# Shaping a helical minibinder for a histidine kinase domain

The target was a protein from Holophagaceae containing a histidine kinase dimerisation/phosphoacceptor domain, the kind of domain that pairs the subunits of bacterial signalling kinases and carries the phosphorylated histidine. The site lay mostly along two helical stretches, where leucines, isoleucines and methionines were interspersed with polar and charged residues.

Target sequence: MSPGSLRRIQARWRSRPGAQALAEARAEHHRTLRKLAHDLRNPLNSILLMAQLLEETAGSPDVARIAGRIQKQCLEMNGMVDKALESAPE

The binder was an 81-residue miniprotein with three helices.

Starting binder sequence: SQEEEFAKIFSKFLKALYELRIAFKKAVDPEYGSKIFDSIENKLENIAKKNPQFAPLVKEYFEMVEEEEEEEEEEEEEEEE

Predicted complex (target, then binder):
């Protein structure tokens, strides 16, 4: 992956219309957030397993390092989901 | 707010999924894990249907995947010529 490609991906990610969609979604009911969290856990665990598998089979230290970072991100996201559900009183 | 926190989680998830996809293609047999990627991506489509407020994020993920695939096809065709 070239440095220029990474910068374009990051710039595209920052300028995405998702922030506008999220502002509109603030009027949405908290119940849908609980359902979203439930629907996210399975794909999160799948990514964690795949990153573990990639780290074990990678022939390159750079790939293994990326896989390790993704594993940490998945663990952090699981914790963030748990915390977000805790702050939903209903 | 909870919506903002879930937006951060979902954006982080999509970024991690894309990085993982790229890493698999570059470092490992492209067939390795392809069924799991397909399964996850099908779940993303269902999440977008159930949660329209996150549909733009899912659309952006698939657009990035398609652009990356188109770039690979162009490079392969150039090598054959």
């Amino acid at each position: 992956m070239s440095p220029g490609s990474l910068r374009r991906i990051q710039a595209r990610w920052r300028s995405r219309p998702g922030a506008q969609a999220l502002a509109e979604a603030r009027a949405e009911h908290h119940r849908t957030l609980r359902k979203l969290a439930h629907d996210l856990r399975n794909p999160l665990n799948s990514i964690l397993l795949m990153a573990q598998l990639l780290e074990e089979t990678a022939g390159s230290p750079d790939v293994a390092r990326i896989a390790g970072r993704i594993q940490k991100q998945c663990l952090e996201m699981n914790g963030m989901v748990d915390k977000a559900l805790e702050s939903a009183p209903e | 707010s909870q919506e903002e926190e879930f937006a951060k989680i979902f954006s982080k998830f999509l970024k991690a999924l894309y990085e993982l996809r790229i890493a698999f293609k570059k470092a490992v047999d492209p067939e390795y894990g392809s069924k799991i990627f397909d399964s996850i991506e099908n779940k993303l489509e269902n999440i977008a249907k159930k949660n329209p407020q996150f549909a733009p994020l899912v659309k952006e993920y698939f657009e990035m995947v398609e652009e990356e695939e188109e770039e690979e096809e162009e490079e392969e065709e150039e090598e054959e010529e």

All structures here were predicted by computer, and every effect was calculated from the modelled interface rather than measured. Each candidate was made from, and compared with, the best design so far, called the template. The first template was the starting binder, which the model could not place on the target with confidence. Mutations always refer to the binder.

## Binder helices 1 and 3

Phe6Leu, in helix 1, was predicted to leave binding about the same. The leucine lay against the target's Leu33, Leu36 and Ala37, a reasonable setting for an aliphatic side chain. With no reliable position for the original phenylalanine, these contacts could not be counted as gains, and the mutation was not kept.

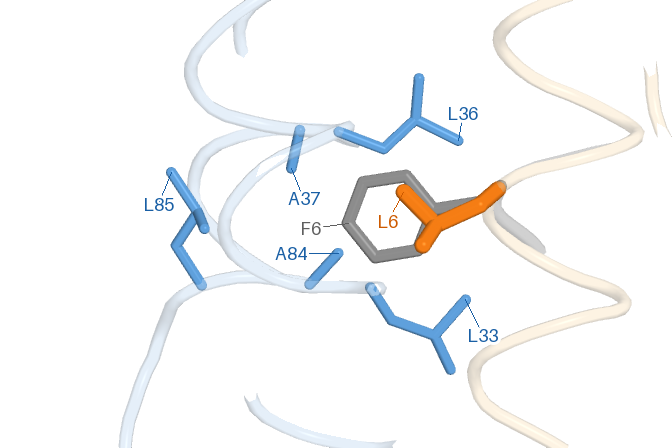
Phe6Leu near the target's Leu33, Leu36 and Ala37, with the old side chain in gray, the new one in orange and target residues in blue. Throughout, dashed lines are the polar contacts of just the one model drawn; only those that persist from model to model count as bonds in the text.

Leu20Tyr, further along helix 1, was predicted to impair binding. Tyrosine needs more room than leucine and brings a hydroxyl that is costly to bury unpaired. Either could have mattered, but neither complex was defined well enough to tell.

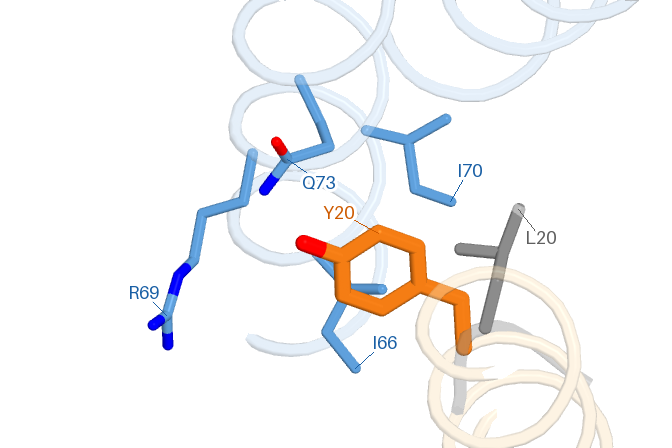
Leu20Tyr near the target's Ile66, Arg69, Ile70 and Gln73, with the old binder laid onto the new pose.

Ile22Thr in helix 1, together with Phe54Tyr in helix 3, had a negative predicted effect. Both mutations introduced a hydroxyl at a nonpolar position. The binder's placement remained uncertain, so no contact explained the decline and neither mutation could be singled out.

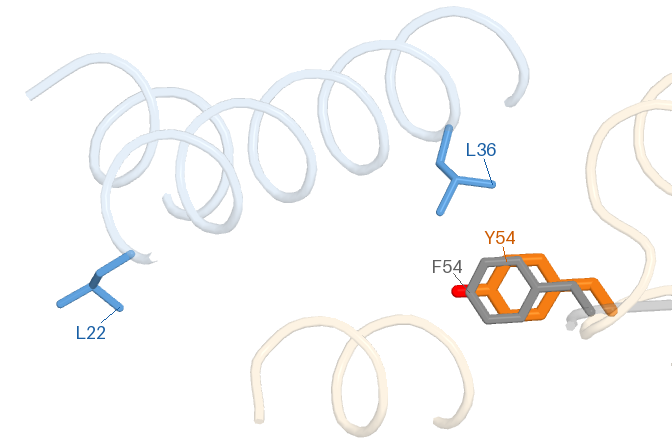
Phe54Tyr with the target's Leu22 and Leu36.

Ile22Phe and Ala27Trp, both in helix 1, were expected to hurt. They added considerable aromatic bulk, yet the candidate still had no dependable position on the target, and the cause stayed unresolved.

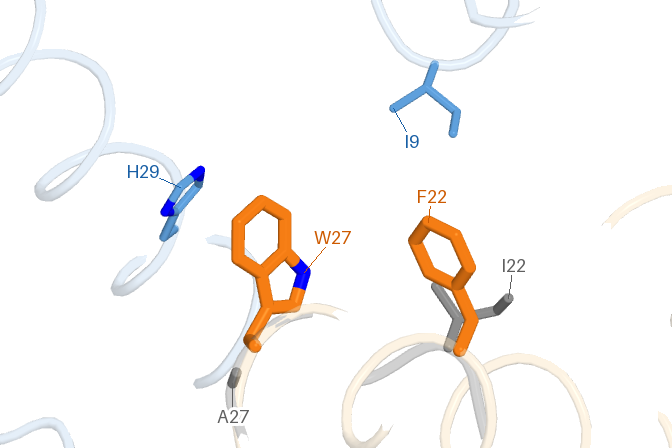
Ala27Trp and Ile22Phe with the target's Ile9 and His29, the old binder being laid onto the new pose.

Phe54Leu made little difference to predicted binding. It kept this helix 3 position hydrophobic while removing the ring, but no trustworthy contacts emerged, and the template stayed as it was.

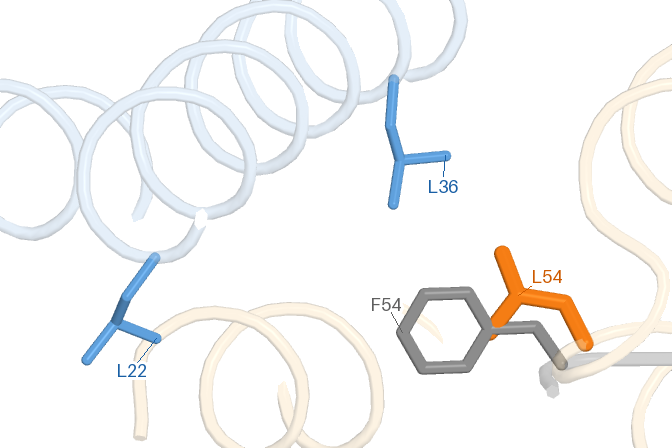
Phe54Leu with the target's Leu22 and Leu36.

With Lys15Asp and Leu20Ile in helix 1, the binder was predicted to bind about as well as before. Asp15 had no lasting partner on the target, while Ile20 nestled among the target's Ile47, Met50, Ala51 and Ile70. Such a nonpolar pocket would suit leucine or isoleucine, and might account for the earlier result with the larger, more polar tyrosine. Neither mutation was carried forward.

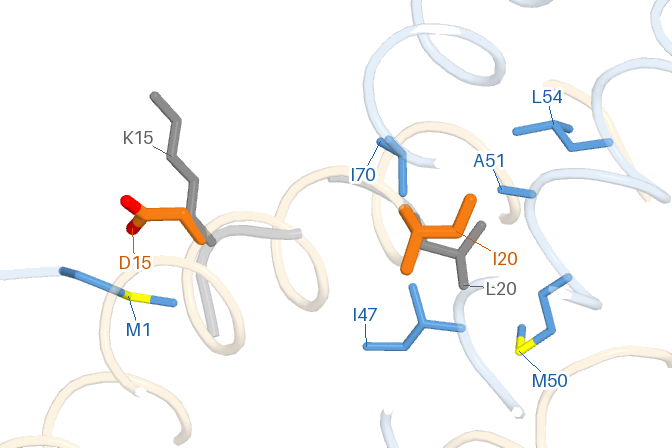
Leu20Ile and Lys15Asp with target residues including Ile47, Met50, Ala51 and Ile70, the old binder being laid onto the new pose.

## Along helix 1 and its neighbours

Ile9Gly and Lys12Arg in helix 1, combined with Gln53Ser in helix 3, had a roughly neutral predicted effect. Arg12 formed a salt bridge with the target's Glu76. Gly9, lacking a side chain, only grazed the target's Gln73, Met77 and Met80, and Ser53 made no consistent contact. A favorable charge pair may have offset poor hydrophobic filling, although the effects could not be separated. The template was unchanged.

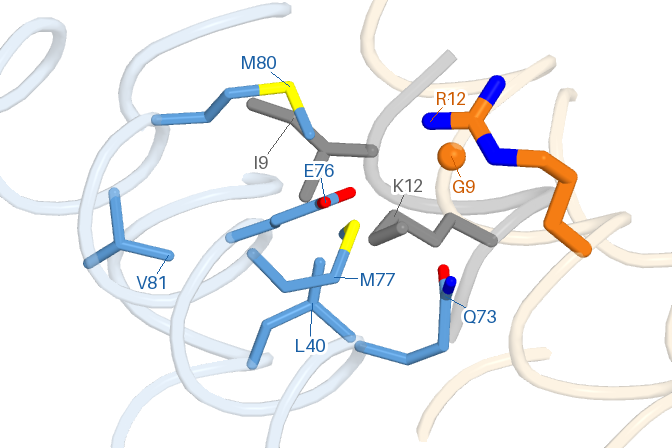
Ile9Gly and Lys12Arg near the target's Gln73, Glu76, Met77 and Met80.

Phe6Met left the binder less likely to bind, by the model. The complex remained poorly defined, so contacts offered no explanation. Since leucine had been tolerated here, loss of the ring alone was an unlikely cause, and methionine's greater flexibility was one possibility.

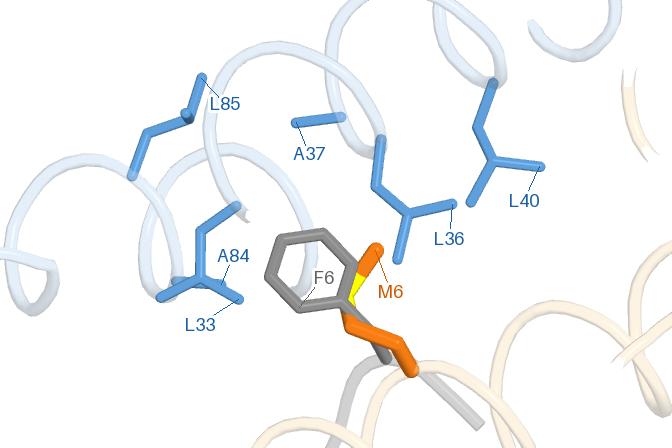
Phe6Met near the target's Leu33, Leu36, Ala37 and Leu40.

Ala27Gly, at the end of helix 1, was expected neither to help nor to hurt. The glycine merely brushed the target's Val63, suggesting a peripheral position where a methyl group mattered little. Alanine was retained.

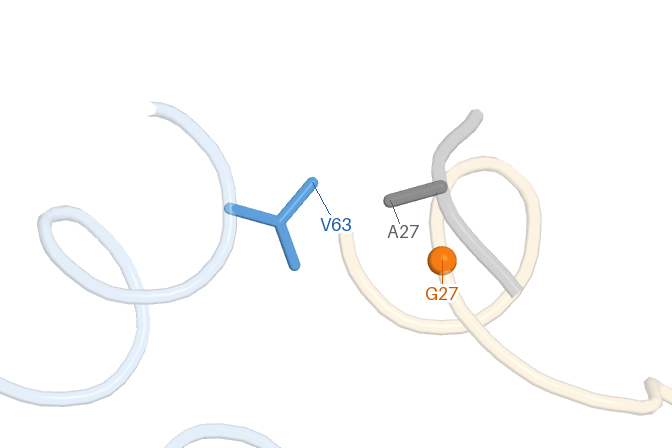
Ala27Gly beside the target's Val63.

Phe13Trp, in the middle of helix 1, was predicted to bind worse. The larger indole ring may have been hard to accommodate, but without a reliable complex for either version, crowding remained a conjecture.

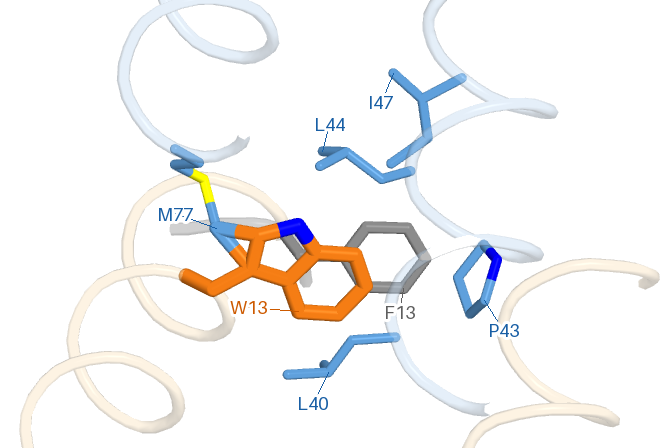
Phe13Trp near the target's Leu40, Pro43, Leu44, Ile47 and Met77.

Phe6Leu, Gly33Ala and Glu67Tyr, one in each helix, were together predicted to impair binding. No dependable contacts were available to explain this. Phe6Leu alone had been neutral on the same template, which pointed to the other mutations or to the combination.

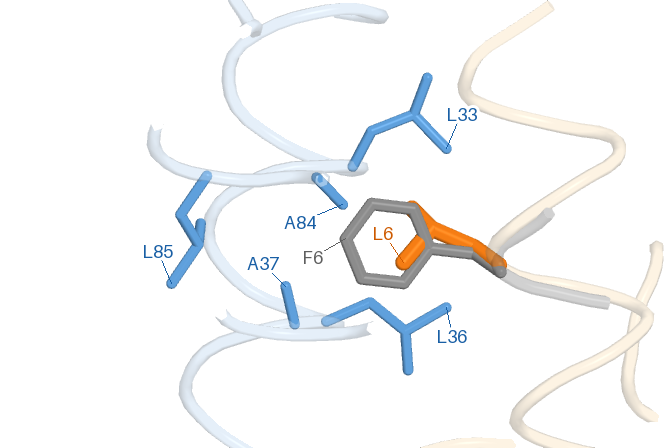
Phe6Leu near the target's Leu33, Leu36, Ala37 and Ala84.

For Lys15His with Lys26Met, the predicted effect was negative. The pair removed positive charge from helix 1 of an already acidic binder, but the binder's position was too uncertain to link that to the outcome. The starting sequence remained the template.

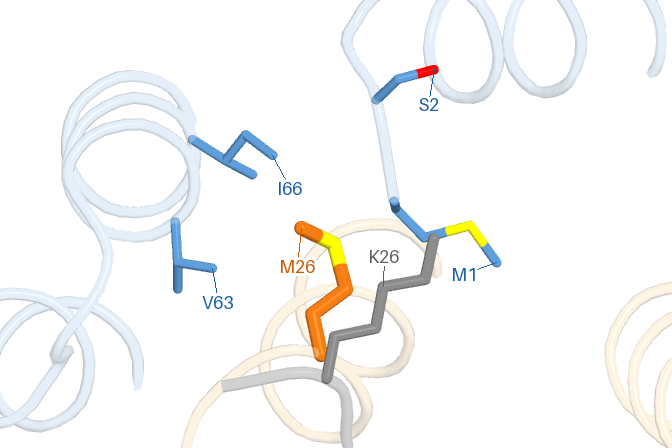
Lys26Met with the target's Met1, Ser2, Val63 and Ile66.

## Binder helix 2 and the adjoining loop

Ile36Met, in helix 2, was predicted to improve binding greatly. Where the template had lacked a reliable pose, Met36 now rested against the target's Met50. Isoleucine branches close to the backbone, whereas methionine is longer, unbranched and generally more comfortable in a helix. It probably reached and conformed to this nonpolar surface more easily. As the only mutation, it could be credited with the gain, and the candidate became the template.

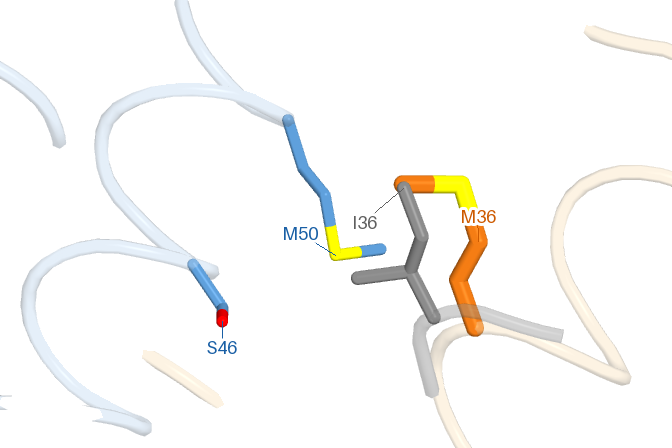
Ile36Met beside the target's Ser46 and Met50.

Glu5Ile in helix 1 and Asp29Leu in the loop before helix 2 were expected to help. Glu5 had just reached the target's Ala84, while Ile5 had no steady partner. Asp29 had made no regular contact, but Leu29 lightly touched the target's Leu54 and Thr57. Elsewhere, the binder's Lys8 settled against the target's Met80. Replacing acidic groups at the rim of a hydrophobic interface may have been favorable, though these small contact changes did not show which mutation mattered. Both entered the template.

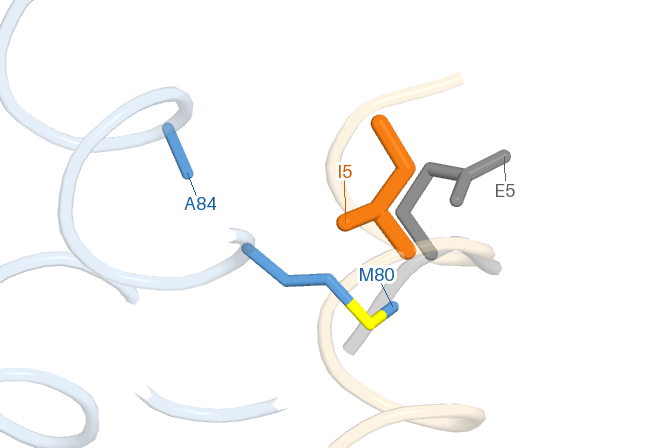
Glu5Ile near the target's Met80 and Ala84.

Leu17Ile in helix 1 with Met36Trp in helix 2 was predicted to bind far worse. Ile17 kept the leucine's contact with the target's Ile47. Trp36 still met the target's Met50, and also lay against Ser46 and Ile47, with a hydrogen bond to Ser46.

The surrounding contacts shifted, however. The binder's Phe37 lost the target's Met50, its Ile40 moved from Ser46 to Pro43, and its own Ile47 lost the target's Asp39, while its Gln2 gained the target's Ala88. The bulky indole may have displaced helix 2, although a contribution from Ile17 could not be excluded. Richer contacts at one residue had not meant a better predicted interface, and both mutations were dropped.

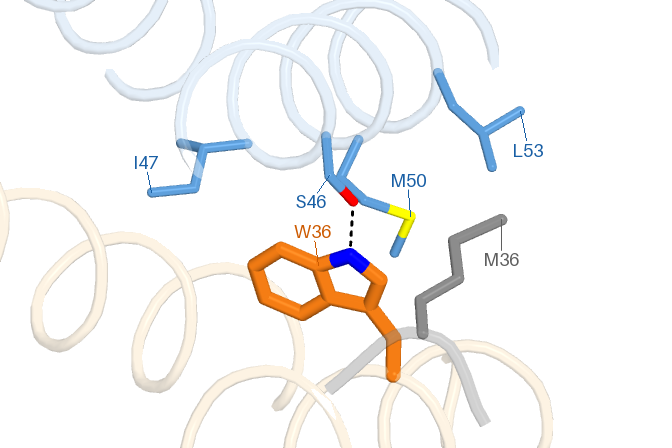
Met36Trp with the target's Ser46, Ile47, Met50 and Leu53.

## Aromatic positions and the binder's outer surface

Phe6Leu in helix 1 and Tyr32Lys in helix 2 had a strongly negative predicted effect. Phe6 had spanned both target helices, touching Leu33, Leu36, Ala37 and Ala84, whereas Leu6 held only Leu33 and Leu36. Tyr32 had covered the target's Leu53, which Lys32 failed to engage, and the binder's Lys8 lost the target's Met80. Reduced nonpolar coverage at both ends of the interface was a plausible cause. Phe6Leu had been neutral alone, but on a poorly placed template, so its share of this loss was unknown. Both aromatic residues stayed.

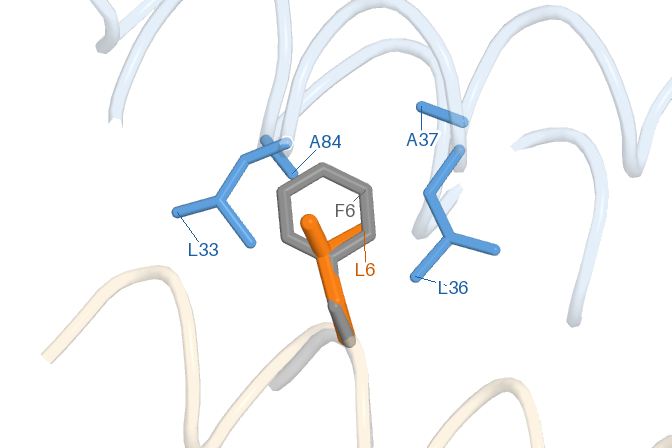
Phe6Leu with the target's Leu33, Leu36, Ala37 and Ala84.

Phe13Ala, Asn46Glu and Val58Phe, in helices 1, 2 and 3 respectively, made the binder more likely to bind, by the model. Phe13 had pressed against the target's Leu40, Pro43, Leu44 and Ile47, while Ala13 only skimmed Leu44, Ile47 and Met77. Binder positions 46 and 58 had no stable target contact before or after.

The binder's Phe10 lost the target's Leu40, but its Ile40 gained the target's Ile47 and Met50, and its Lys43 formed a hydrogen bond with the target's Asn42. A smaller residue 13 may have let helix 2 settle closer, consistent with the earlier decline with tryptophan. Glu46 or Phe58 could also have acted through the binder's own fold. All three were carried forward.

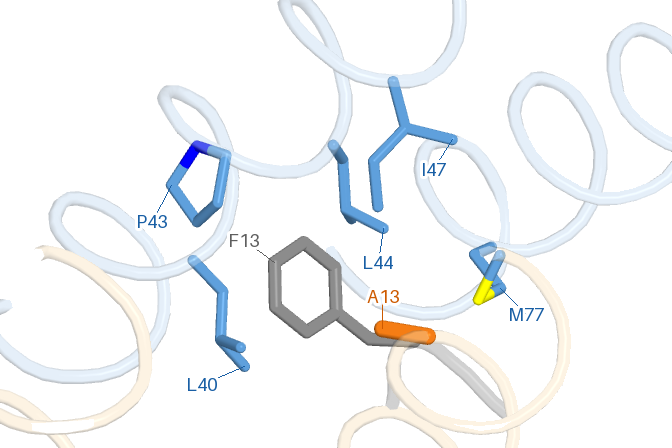
Phe13Ala near the target's Leu40, Pro43, Leu44, Ile47 and Met77.

Glu74Lys, in the acidic end of helix 3, left predicted binding essentially unchanged. Neither side chain engaged the target, so the charge reversal was probably too remote to matter, and it was not adopted.

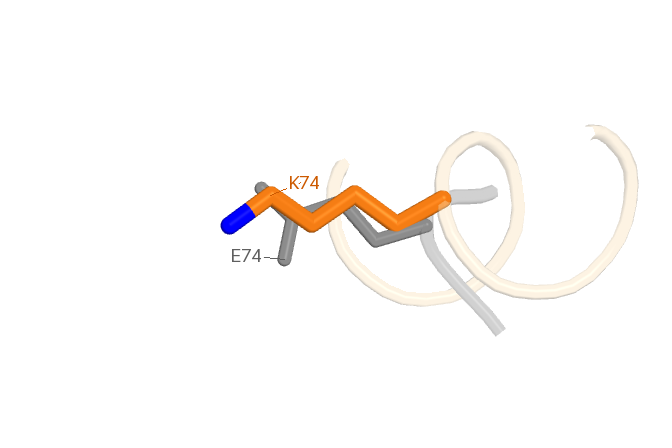
Glu74Lys, with no target residue close enough to be drawn.

## What the target wants from a binder

The best design combined Glu5Ile, Phe13Ala, Asp29Leu, Ile36Met, Asn46Glu and Val58Phe. It was predicted to bind far better than the starting binder, and its interface was modelled with confidence.

Final binder sequence: SQEEIFAKIFSKALKALYELRIAFKKAVLPEYGSKMFDSIENKLEEIAKKNPQFAPLFKEYFEMVEEEEEEEEEEEEEEEE

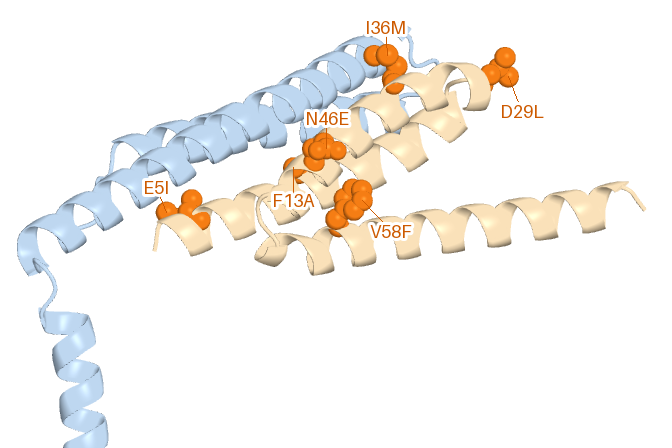
The whole final complex, with the target in pale blue, the binder in pale orange and side chains that differ from the start as orange spheres.

The predictions favored a long hydrophobic face on helix 1. The binder's Phe6 bridged the target's two helices, between Leu33, Leu36, Ala37 and Leu40 on one side and Val81 and Ala84 on the other. Medium-sized aliphatic residues continued the face, with binder Ile9 on target Met77, Met80 and Val81, binder Leu17 on target Ile47, and binder Leu20 among target Ile47, Met50, Ala51 and Ile70. A small residue appeared to suit binder position 13, although alanine was never tested alone.

The target's Met50 was a focus of the interface, surrounded by the binder's Leu20, Phe24, Met36, Phe37 and Ile40. The clearest preference was for flexible methionine over isoleucine at binder position 36. Further along, the binder's Leu44, Ile47 and Phe54 covered the target's Pro43, Leu40 and Leu36 respectively.

Polar contacts lined the edges, though their individual value was untested. The binder's Glu19 and Lys50 formed salt bridges with the target's Arg69 and Asp39, with Lys50 also lying near the like-charged Lys35 of the target. The binder's Lys43 hydrogen-bonded to the target's Asn42, and its Gln2 to the target backbone at Ala84 and Ser87.

The predictions argued against tryptophan at binder position 13, tyrosine at 20 and methionine at 6. On evidence from paired mutations, they also disfavored tryptophan at 36 and giving up the rings at 6 and 32 together. Overall, they favored nonpolar side chains sized so that both contacting helices could lie against the target at once.